Interviewer: The target is an N-acetylmuramoyl-L-alanine amidase family protein from Clostridium: MKIGIDINDSVISNQIKEKLKDYEYQVVDICLKNIRSIGEEVFRKAILVNASRLDFFLSIKILEKENSIKIYYEENGLSKKISYEILKKLKELQLKDISLENGEDFYLIKNTDVPTILIKINLKALNINKEILGQKIIECIKCIDNIS

The starting binder is an antibody Fv: VH: QVQLLESGGKLVKPGGSLRLSCAASGFTDNYPKQIWIRQAPGKGLEWISYIKARGNYKIYADSLMGRFTISRDNAKNSLYLQMNSLRTEDTAVYYCARFYLKYKKRTGEPVRQIHWGQGTLVTVSS VL: DIVMTQSPLSLPVTPGEPASISCRSSQSLLYRDGLTPLEWYLQKPGQSPQLLIYLVSRLSSGVPDRFSGSGSGTDFTLKISRVEAEDAGVYYCMQNLRSPYTFGGGTKVEIK

This is the structural model for those sequences.
Amino acid sequence: MKIGIDINDSVISNQIKEKLKDYEYQVVDICLKNIRSIGEEVFRKAILVNASRLDFFLSIKILEKENSIKIYYEENGLSKKISYEILKKLKELQLKDISLENGEDFYLIKNTDVPTILIKINLKALNINKEILGQKIIECIKCIDNIS
Amino acid sequence: QVQLLESGGKLVKPGGSLRLSCAASGFTDNYPKQIWIRQAPGKGLEWISYIKARGNYKIYADSLMGRFTISRDNAKNSLYLQMNSLRTEDTAVYYCARFYLKYKKRTGEPVRQIHWGQGTLVTVSS
Amino acid sequence: DIVMTQSPLSLPVTPGEPASISCRSSQSLLYRDGLTPLEWYLQKPGQSPQLLIYLVSRLSSGVPDRFSGSGSGTDFTLKISRVEAEDAGVYYCMQNLRSPYTFGGGTKVEIK
């Protein structure tokens, strides 16, 4: 499986890239460093995803805010089925506020050619460390591979 | 050198069926989205349907839902429109298009491009 | 459905003079991640449509810089700074935020 990843935390991103290579996944880093504006970043990410011939694209934004996880998917596409499996896996983090939402009003979901899921993980400073979170994300990716 | 070529447009009676094809040549990669649009004689453009690269996402104009089916065969680089229960108001030139986001080869600048076919005429008349 | 309203319906223009075409959407065209999928197309007589402008203001490949787009929310404008004879045709705005994707009614630009 060839997967695009976009994770805004470098520690977690590097952990995931290393581990997925060990599992023989083809991994493309979609995270962009030359950000002019939010709109330009999103536009360029969509282009990179579409040019990379991916099987799947996963974008994760990790924030130090209220504890919540929101999973955005494309309602009339394959990503809806995948989002339910991700939900089940993320519930193992024992956080209270995890939800699925239709993400078709995100440009990054609507304008990418492959199944795309956006996850916002809003965490305050909690006991859950980045290694635990990174391992859970790796498990989500392995679930995606088993579905496809 | 890239080309899209529609085919299958002809005269059909109301209630009939017709399958339009759009063959692609000279493209090096699959394009992410493919669409059908139509233009009735002397009228404006009307979007009909689009399909994503894997065929896993399809949408239709509300007024056409249930009568028309979009599909693609990536191995043949072809797009299709199956039209059933045709009505006189379906008389139009039908265009296929491929659009994608890419970087220009030499400059690296992002660009959105659309490649159009020349259109195929469907006439629905007694 | 998002209704796209263009004005004027017909626009006769003297070569070398500016032209301006208005497009208004019945609701905001803003994606949650900050992009506005408003496009402008030109259809020359007997030809397929061609993309001029995407994302409100970005020129498509090969489009001369006398064309410009602006606007936000629900109100959008296409401008031609100096009209040339080759600019004759019907101009359409289009939204691709929500299905069904919709075109404006068109503005016929005629060179006088």
């Amino acid at each position: 499986m060839k997967i695009g990843i976009d994770i805004n935390d470098s520690v977690i991103s590097n952990q995931i890239k290393e581990k997925l290579k060990d599992y023989e996944y083809q991994v493309v880093d979609i995270c962009l460093k030359n950000i002019r504006s939010i709109g330009e970043e999103v536009f360029r990410k969509a282009i990179l995803v579409n040019a990379s011939r991916l099987d799947f694209f996963l974008s994760i934004k990790i924030l130090e805010k209220e504890n919540s996880i929101k999973i955005y998917y494309e309602e009339n596409g394959l990503s809806k089925k995948i989002s339910y499996e991700i939900l089940k896996k993320l519930k193992e983090l024992q956080l209270k506020d995890i939800s699925l939402e239709n993400g078709e009003d995100f440009y990054l979901i609507k304008n990418t050619d492959v199944p795309t899921i956006l996850i916002k993980i809003n965490l305050k400073a909690l006991n859950i460390n980045k290694e635990i979170l990174g391992q859970k994300i790796i498990e989500c990716i392995k679930c995606i591979d088993n579905i496809s | 050198q890239v080309q899209l070529l529609e085919s299958g447009g002809k005269l059909v009676k109301p209630g009939g069926s017709l399958r339009l094809s759009c063959a692609a040549s000279g493209f090096t990669d699959n394009y992410p989205k493919q669409i059908w649009i139509r233009q009735a004689p002397g009228k404006g453009l009307e979007w009909i349907s689009y399909i994503k690269a894997r065929g896993n996402y399809k949408i239709y104009a509300d007024s056409l839902m249930g009568r028309f089916t979009i599909s693609r065969d990536n191995a043949k680089n072809s797009l299709y429109l199956q039209m059933n229960s045709l009505r006189t108001e379906d008389t139009a030139v039908y265009y296929c298009a491929r659009f994608y986001l890419k970087y220009k080869k030499r400059t690296g600048e992002p660009v959105r491009q659309i490649h159009w076919g020349q259109g195929t005429l469907v006439t629905v008349s007694s | 459905d998002i209704v796209m309203t263009q004005s004027p319906l017909s626009l006769p223009v003297t070569p070398g003079e500016p032209a301006s075409i208005s497009c208004r959407s019945s609701q905001s065209l803003l994606y949650r991640d900050g992009l506005t999928p408003l496009e402008w197309y030109l259809q020359k007589p007997g030809q397929s449509p061609q993309l001029l402008i995407y994302l409100v203001s970005r020129l498509s490949s090969g489009v001369p810089d006398r064309f410009s787009g602006s606007g936000s929310g629900t109100d959008f404008t296409l401008k031609i700074s100096r009209v040339e004879a080759e600019d004759a045709g019907v101009y359409y705005c289009m939204q691709n935020l929500r299905s069904p994707y919709t075109f404006g009614g068109g503005t016929k630009v005629e060179i006088k």

Where do they meet?

Designer: Every structure and binding outcome here is a computational prediction, not a measurement. HC and LC mark the binder's heavy and light chains, each numbered sequentially. The light chain covers the target's helical residues around Phe43 and Tyr107, along with the loop at Asp105 and Phe106. CDR-H3 lies against target Phe43, Arg44 and Ile47, while CDR-H2 reaches the loops bearing Glu74 and Asp113.

Interviewer: The first candidate is HC p.Pro32Leu, at a CDR-H1 proline with no stable target contact. What happens?

Designer: It is predicted to strengthen binding and becomes the working design. Leucine makes no stable contact either, so the contacts don't explain the gain. Removing proline's backbone constraint may let the loop settle differently.

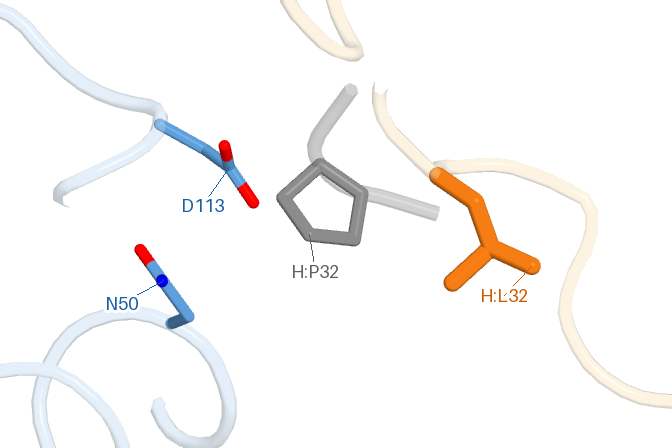
HC p.Pro32Leu, with the old side chain gray, the new one orange, and target Asn50 and Asp113 blue. In every panel, a dashed line is a polar contact in that particular model; the description keeps to bonds found in a majority of the models.

Interviewer: LC Tyr31, in CDR-L1, rests against target Asp105, Phe106, Tyr107 and Lys110. What about LC p.Tyr31Asp?

Designer: That swap is predicted to weaken binding, so tyrosine stays. Aspartate only grazes target Asp105 and Tyr107. It probably cannot replace the ring's broad packing surface, and it brings a negative charge near Asp105.

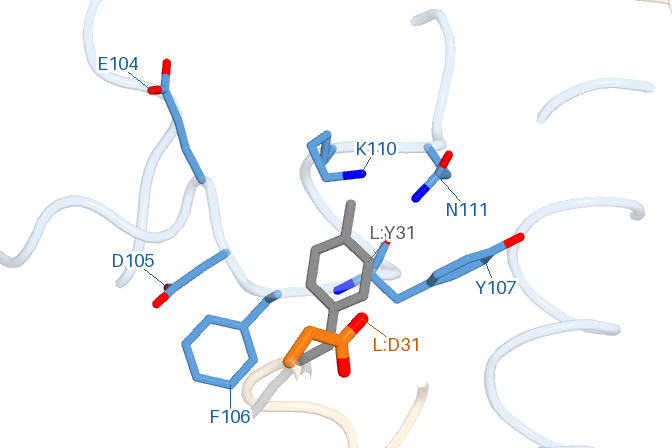
LC p.Tyr31Asp with target Asp105, Phe106, Tyr107 and Lys110.

Interviewer: And LC p.Tyr101Gln, where the CDR-L3 tyrosine hydrogen-bonds to target Lys110?

Designer: Predicted binding is about the same, and the swap is left out. Glutamine scarcely reaches the lysine, and some CDR-H3 packing shifts. The hydrogen bond appears dispensable.

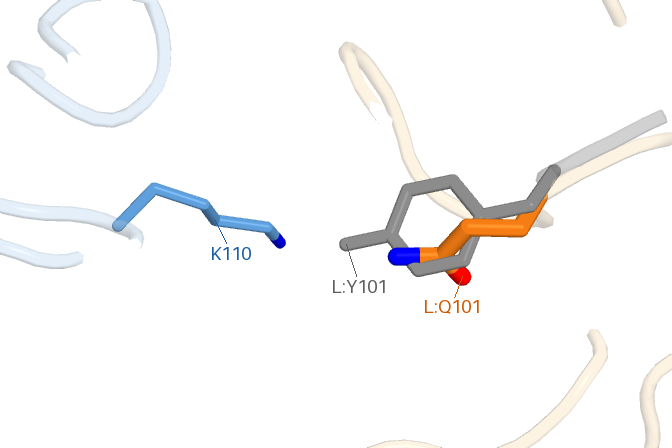
LC p.Tyr101Gln with target Lys110.

Interviewer: HC Tyr50, in CDR-H2, just brushes that lysine. How does HC p.Tyr50Asp fare?

Designer: It makes little difference to predicted binding, so the working design keeps tyrosine. Aspartate finds no lasting contact. An opposite charge in the neighborhood does not guarantee a salt bridge.

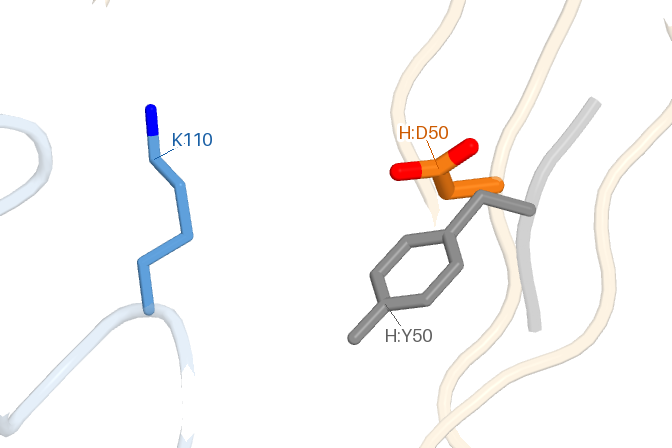
HC p.Tyr50Asp with target Lys110.

Interviewer: LC p.Tyr54Trp changes a framework residue that lies against target Phe43. What follows?

Designer: The candidate is predicted to weaken binding and is dropped. Tryptophan still meets Phe43, but HC Leu101 loses its contact with that ring, and HC Tyr103 stops packing against target Arg44. The larger ring may fit less well, though those same losses also accompany a neutral swap, so they don't settle the cause.

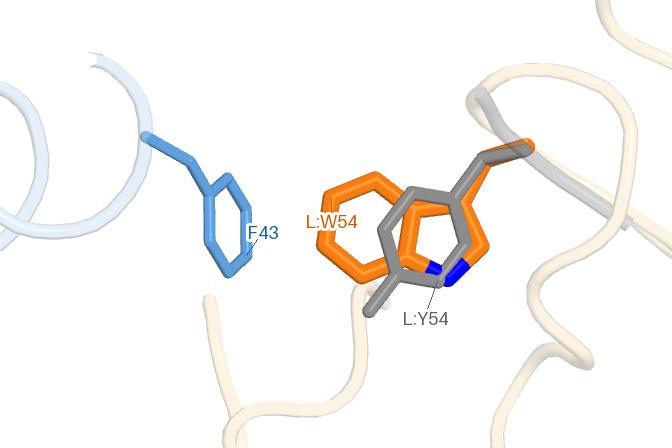
LC p.Tyr54Trp with target Phe43.

Interviewer: Consider LC p.Tyr31Arg with LC p.Arg58Asp. The tyrosine covers the target patch around Phe106, and the CDR-L2 arginine forms a salt bridge with target Glu40 while leaning on Phe43.

Designer: Together they are predicted to weaken binding greatly, and neither is kept. No reliable bound arrangement emerges, so new contacts can't be described. Losing the ring and placing an acid near target Glu40 are both plausible causes, but this candidate can't separate them.

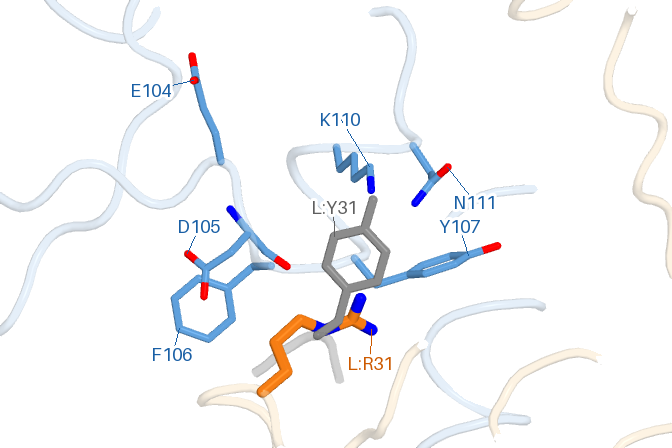
LC p.Tyr31Arg with target Asp105, Phe106, Tyr107 and Lys110.

Interviewer: What about HC p.Lys33Leu, at a CDR-H1 lysine that hydrogen-bonds to target Asn111?

Designer: Binding is predicted to stay about level, and lysine remains. Leucine has no consistent partner, and the hydrogen bond from HC Tyr57 to target Glu104 also disappears. Neither lost bond seems essential, perhaps because water can satisfy those groups instead.

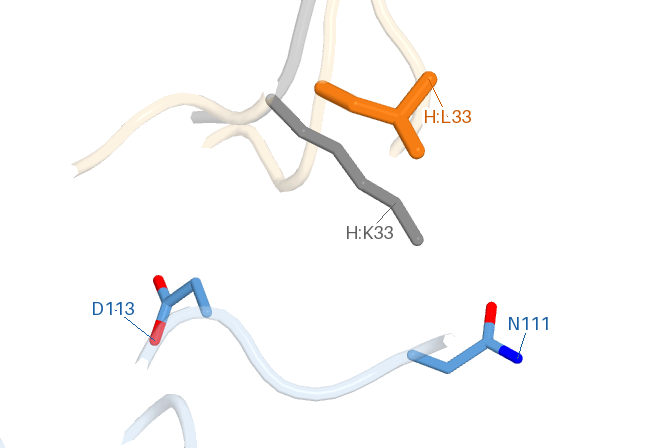
HC p.Lys33Leu with target Asn111 and Asp113.

Interviewer: In CDR-H2, HC p.Arg54Ile comes with HC p.Tyr57Thr. The arginine hydrogen-bonds to the backbone of target Leu54, and the tyrosine touches target Glu74 and Asn76 and bonds to Glu104. What is the result?

Designer: Predicted binding hardly moves, so the pair is set aside. Isoleucine settles against target Val114 and Pro115, threonine keeps contact with Glu74, and HC Gly55 gains a backbone hydrogen bond with target Leu78. The new contacts may roughly repay the lost ones.

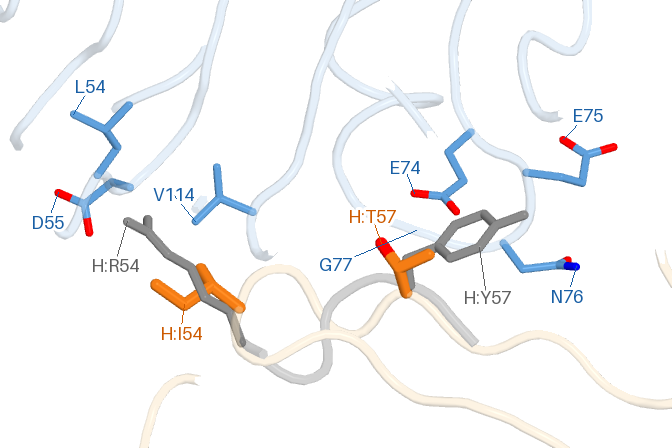
HC p.Arg54Ile and HC p.Tyr57Thr, with the old binder laid onto the new pose, beside target Leu54, Glu74, Asn76 and Val114.

Interviewer: HC p.Tyr50Lys puts a positive charge where tyrosine skims target Lys110. How does it compare?

Designer: It leaves predicted binding essentially unchanged and isn't adopted. Lysine also only skims Lys110, while contacts elsewhere reshuffle. With either charge tolerated, this position probably contributes little.

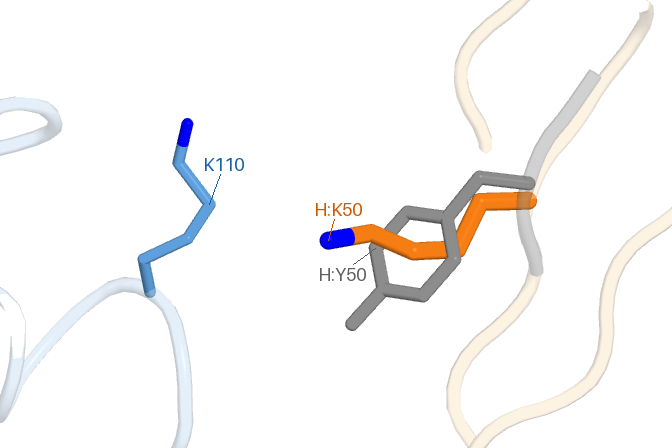
HC p.Tyr50Lys with target Lys110.

Interviewer: In CDR-L3, the backbone of LC Leu97 hydrogen-bonds to target Lys110. What does LC p.Leu97Phe do?

Designer: This swap is predicted to strengthen binding, and it joins HC Leu32 in the working design. Phenylalanine itself only brushes target Asp105. However, LC Arg98 gains a salt bridge with target Glu104, HC Tyr31 meets target Arg53, and HC Pro110 meets target Ile47, while some other heavy-chain contacts lapse. The benefit may be indirect, through a change in how the loops sit.

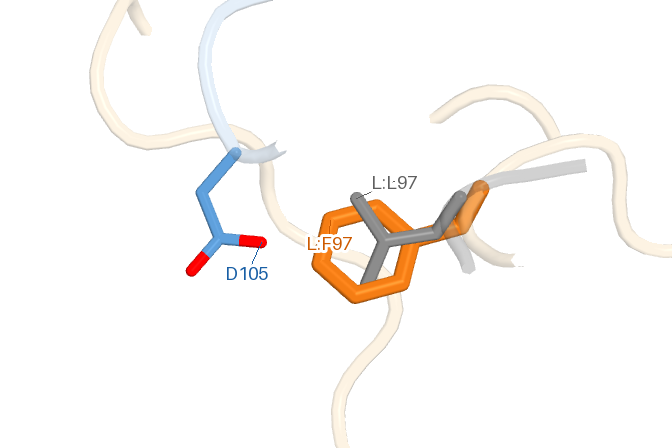
LC p.Leu97Phe with target Asp105.

Interviewer: LC Arg32, in CDR-L1, lies against target Tyr72, Asp105 and Phe106. It hydrogen-bonds to Tyr72, pairs backbones with Asp105, and sits near the positive target Lys120. What about LC p.Arg32Ser?

Designer: No real change in binding is predicted, so arginine stays. Serine loses Tyr72 but keeps the backbone pairing and the Phe106 contact, and its hydroxyl bonds to the Asp105 backbone. That bond and relief from charge repulsion may offset the loss.

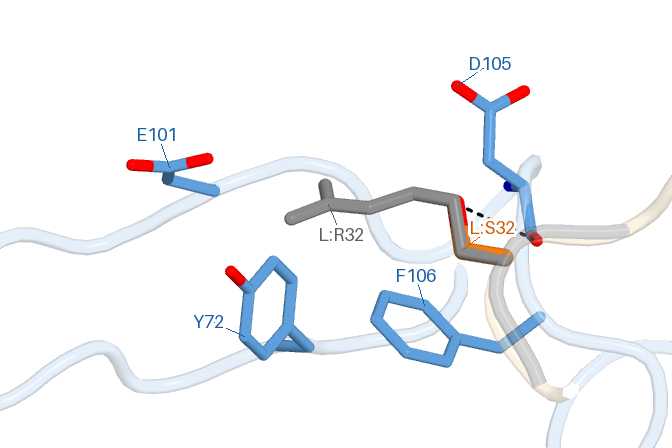
LC p.Arg32Ser with target Tyr72, Glu101, Asp105 and Phe106.

Interviewer: Now HC p.Arg54Ile is paired with LC p.Arg58Ile. The HC arginine bonds to the target's Leu54 backbone, and the LC arginine engages target Glu40 and Phe43. How does that go?

Designer: The combination is predicted to weaken binding sharply, and both arginines stay. HC Ile54 touches target Pro115 and pairs backbones with Asp113. LC Ile58 has no salt bridge and hardly reaches Phe43. Because the HC swap is tolerated in a different pairing, I suspect the LC swap, although neither appears alone.

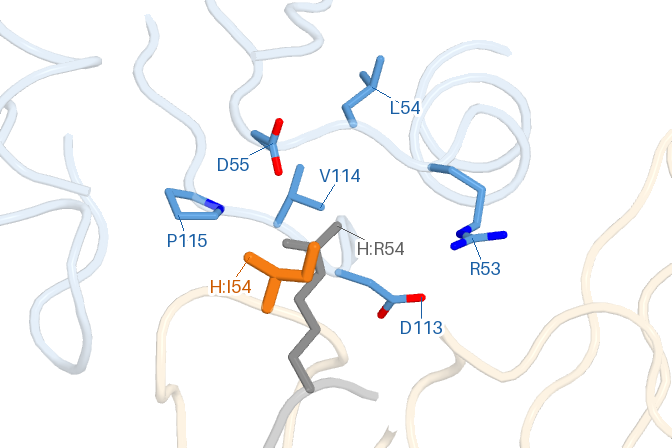
HC p.Arg54Ile with target Leu54, Asp113, Val114 and Pro115.

Interviewer: What of HC p.Asn56Arg with LC p.Tyr31Arg? The CDR-H2 asparagine lightly touches target Asn76 and Pro115, and the tyrosine still covers target Asp105, Phe106, Tyr107 and Lys110.

Designer: They are predicted to weaken binding by a wide margin and are discarded. The complex is too uncertain to read contacts from. Every candidate replacing LC Tyr31 fares worse, which suggests the ring matters, but the HC swap could contribute here.

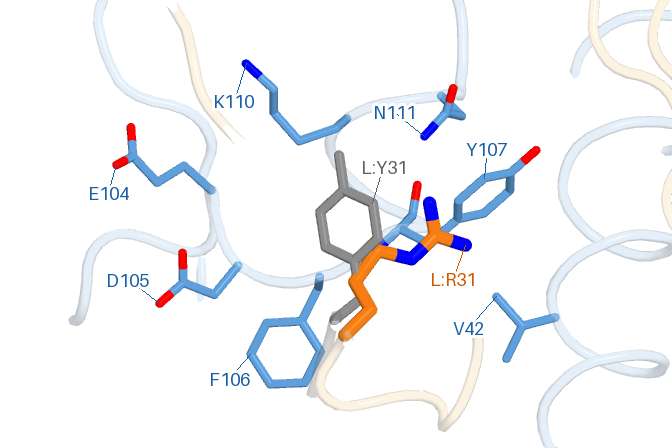
LC p.Tyr31Arg, with the variant laid onto the earlier design's pose, beside target Asp105, Phe106, Tyr107 and Lys110.

Interviewer: HC Gly55, in CDR-H2, has no persistent target contact. What happens with HC p.Gly55Thr?

Designer: Threonine is predicted to strengthen binding and enters the working design. It hydrogen-bonds to target Asp113 through both backbone and side chain, and nestles against Asp113 and Val114. HC Leu32 now reaches target Asn111 and Asp113, although contacts with target Arg53 and Ile47 are lost. Threonine probably suits this spot because it offers a hydroxyl to the acid and a methyl group for packing.

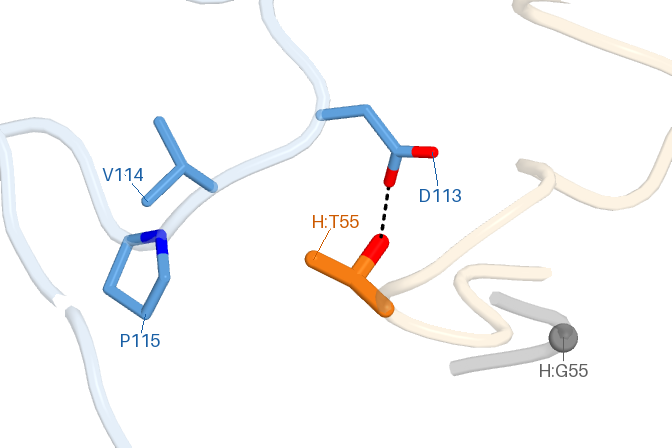
HC p.Gly55Thr, with the old binder laid onto the new pose, beside target Asp113, Val114 and Pro115.

Interviewer: And HC p.Asn30Gly, where the CDR-H1 asparagine grazes target Arg53?

Designer: Predicted binding holds steady, and the swap isn't carried forward. Glycine makes no regular contact, and HC Leu101 loses touch with target Asn111. Such a glancing asparagine contact likely adds little.

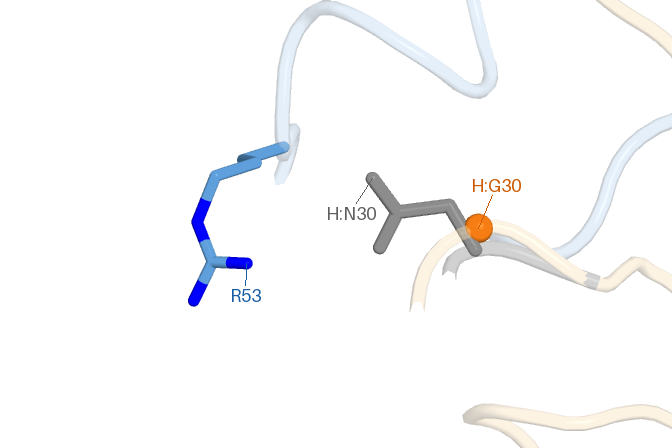
HC p.Asn30Gly with target Arg53.

Interviewer: Take HC p.Tyr57Ile with LC p.Leu35Val. The tyrosine rests on target Glu74 and Asn76, and the CDR-L1 leucine on target Gly39, Val42, Phe43 and Tyr107. What is the outcome?

Designer: The pair is predicted to strengthen binding, and both swaps are kept. HC Ile57 meets target Glu74 and Gly77. LC Val35 keeps leucine's partners except Phe43, and HC Tyr103 lets go of target Arg44. Smaller, beta-branched side chains may fit more comfortably, but the contacts offer no clear explanation, and neither swap can take the credit alone.

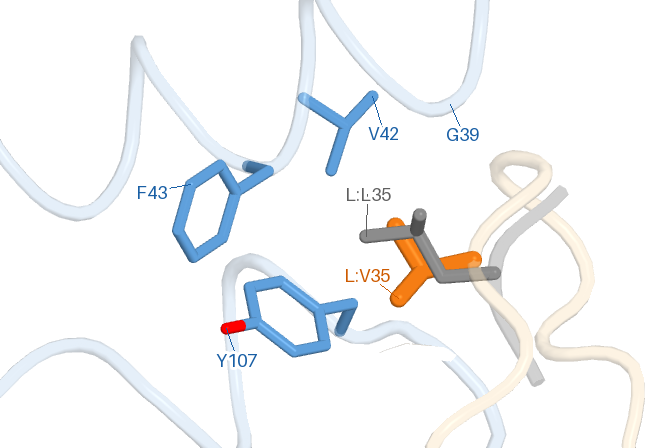
LC p.Leu35Val with target Gly39, Val42, Phe43 and Tyr107.

Interviewer: Which design comes out best overall?

Designer: The one carrying HC p.Pro32Leu, HC p.Gly55Thr, HC p.Tyr57Ile, LC p.Leu35Val and LC p.Leu97Phe. This set is predicted to strengthen binding greatly over the start, with a confidently modelled interface. Its sequence is: VH: QVQLLESGGKLVKPGGSLRLSCAASGFTDNYLKQIWIRQAPGKGLEWISYIKARTNIKIYADSLMGRFTISRDNAKNSLYLQMNSLRTEDTAVYYCARFYLKYKKRTGEPVRQIHWGQGTLVTVSS VL: DIVMTQSPLSLPVTPGEPASISCRSSQSLLYRDGVTPLEWYLQKPGQSPQLLIYLVSRLSSGVPDRFSGSGSGTDFTLKISRVEAEDAGVYYCMQNFRSPYTFGGGTKVEIK

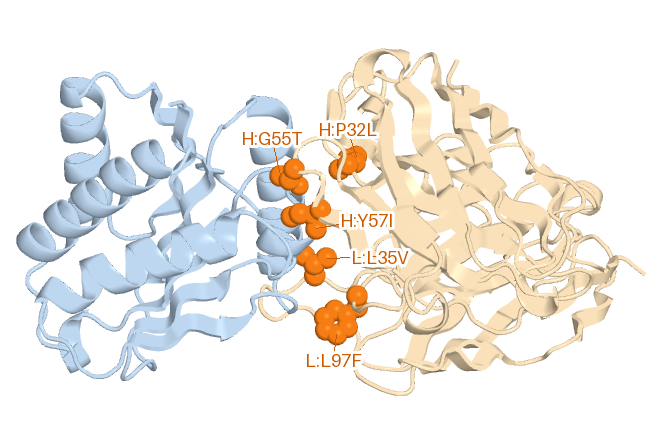
The whole final complex, with the target pale blue, the binder pale orange, and side chains that differ from the start as orange spheres.

Interviewer: So what does this target want from a binder?

Designer: The predictions favor an aromatic ring at LC 31, spread over target Asp105, Phe106, Tyr107 and Lys110. Around target Phe43, they favor tyrosine over tryptophan at LC 54 and, judging from paired swaps, a long positive side chain at LC 58 that also reaches target Glu40. LC Asp33 and HC Lys52 hydrogen-bond to the target backbone, and the lysine also bridges to target Glu74, though no candidate tests either.

They also favor a small hydroxyl-bearing threonine at HC 55 against target Asp113, leucine over proline at HC 32, and phenylalanine at LC 97, the last two perhaps acting through loop shape. Compact hydrophobic residues at HC 57 and LC 35 are favored as a pair. The swaps at HC 30, 33 and 50 and at LC 32 and 101 make little difference. The changes to avoid, on these predictions, are a charge in place of LC Tyr31, extra bulk at LC 54 and, probably, loss of LC Arg58.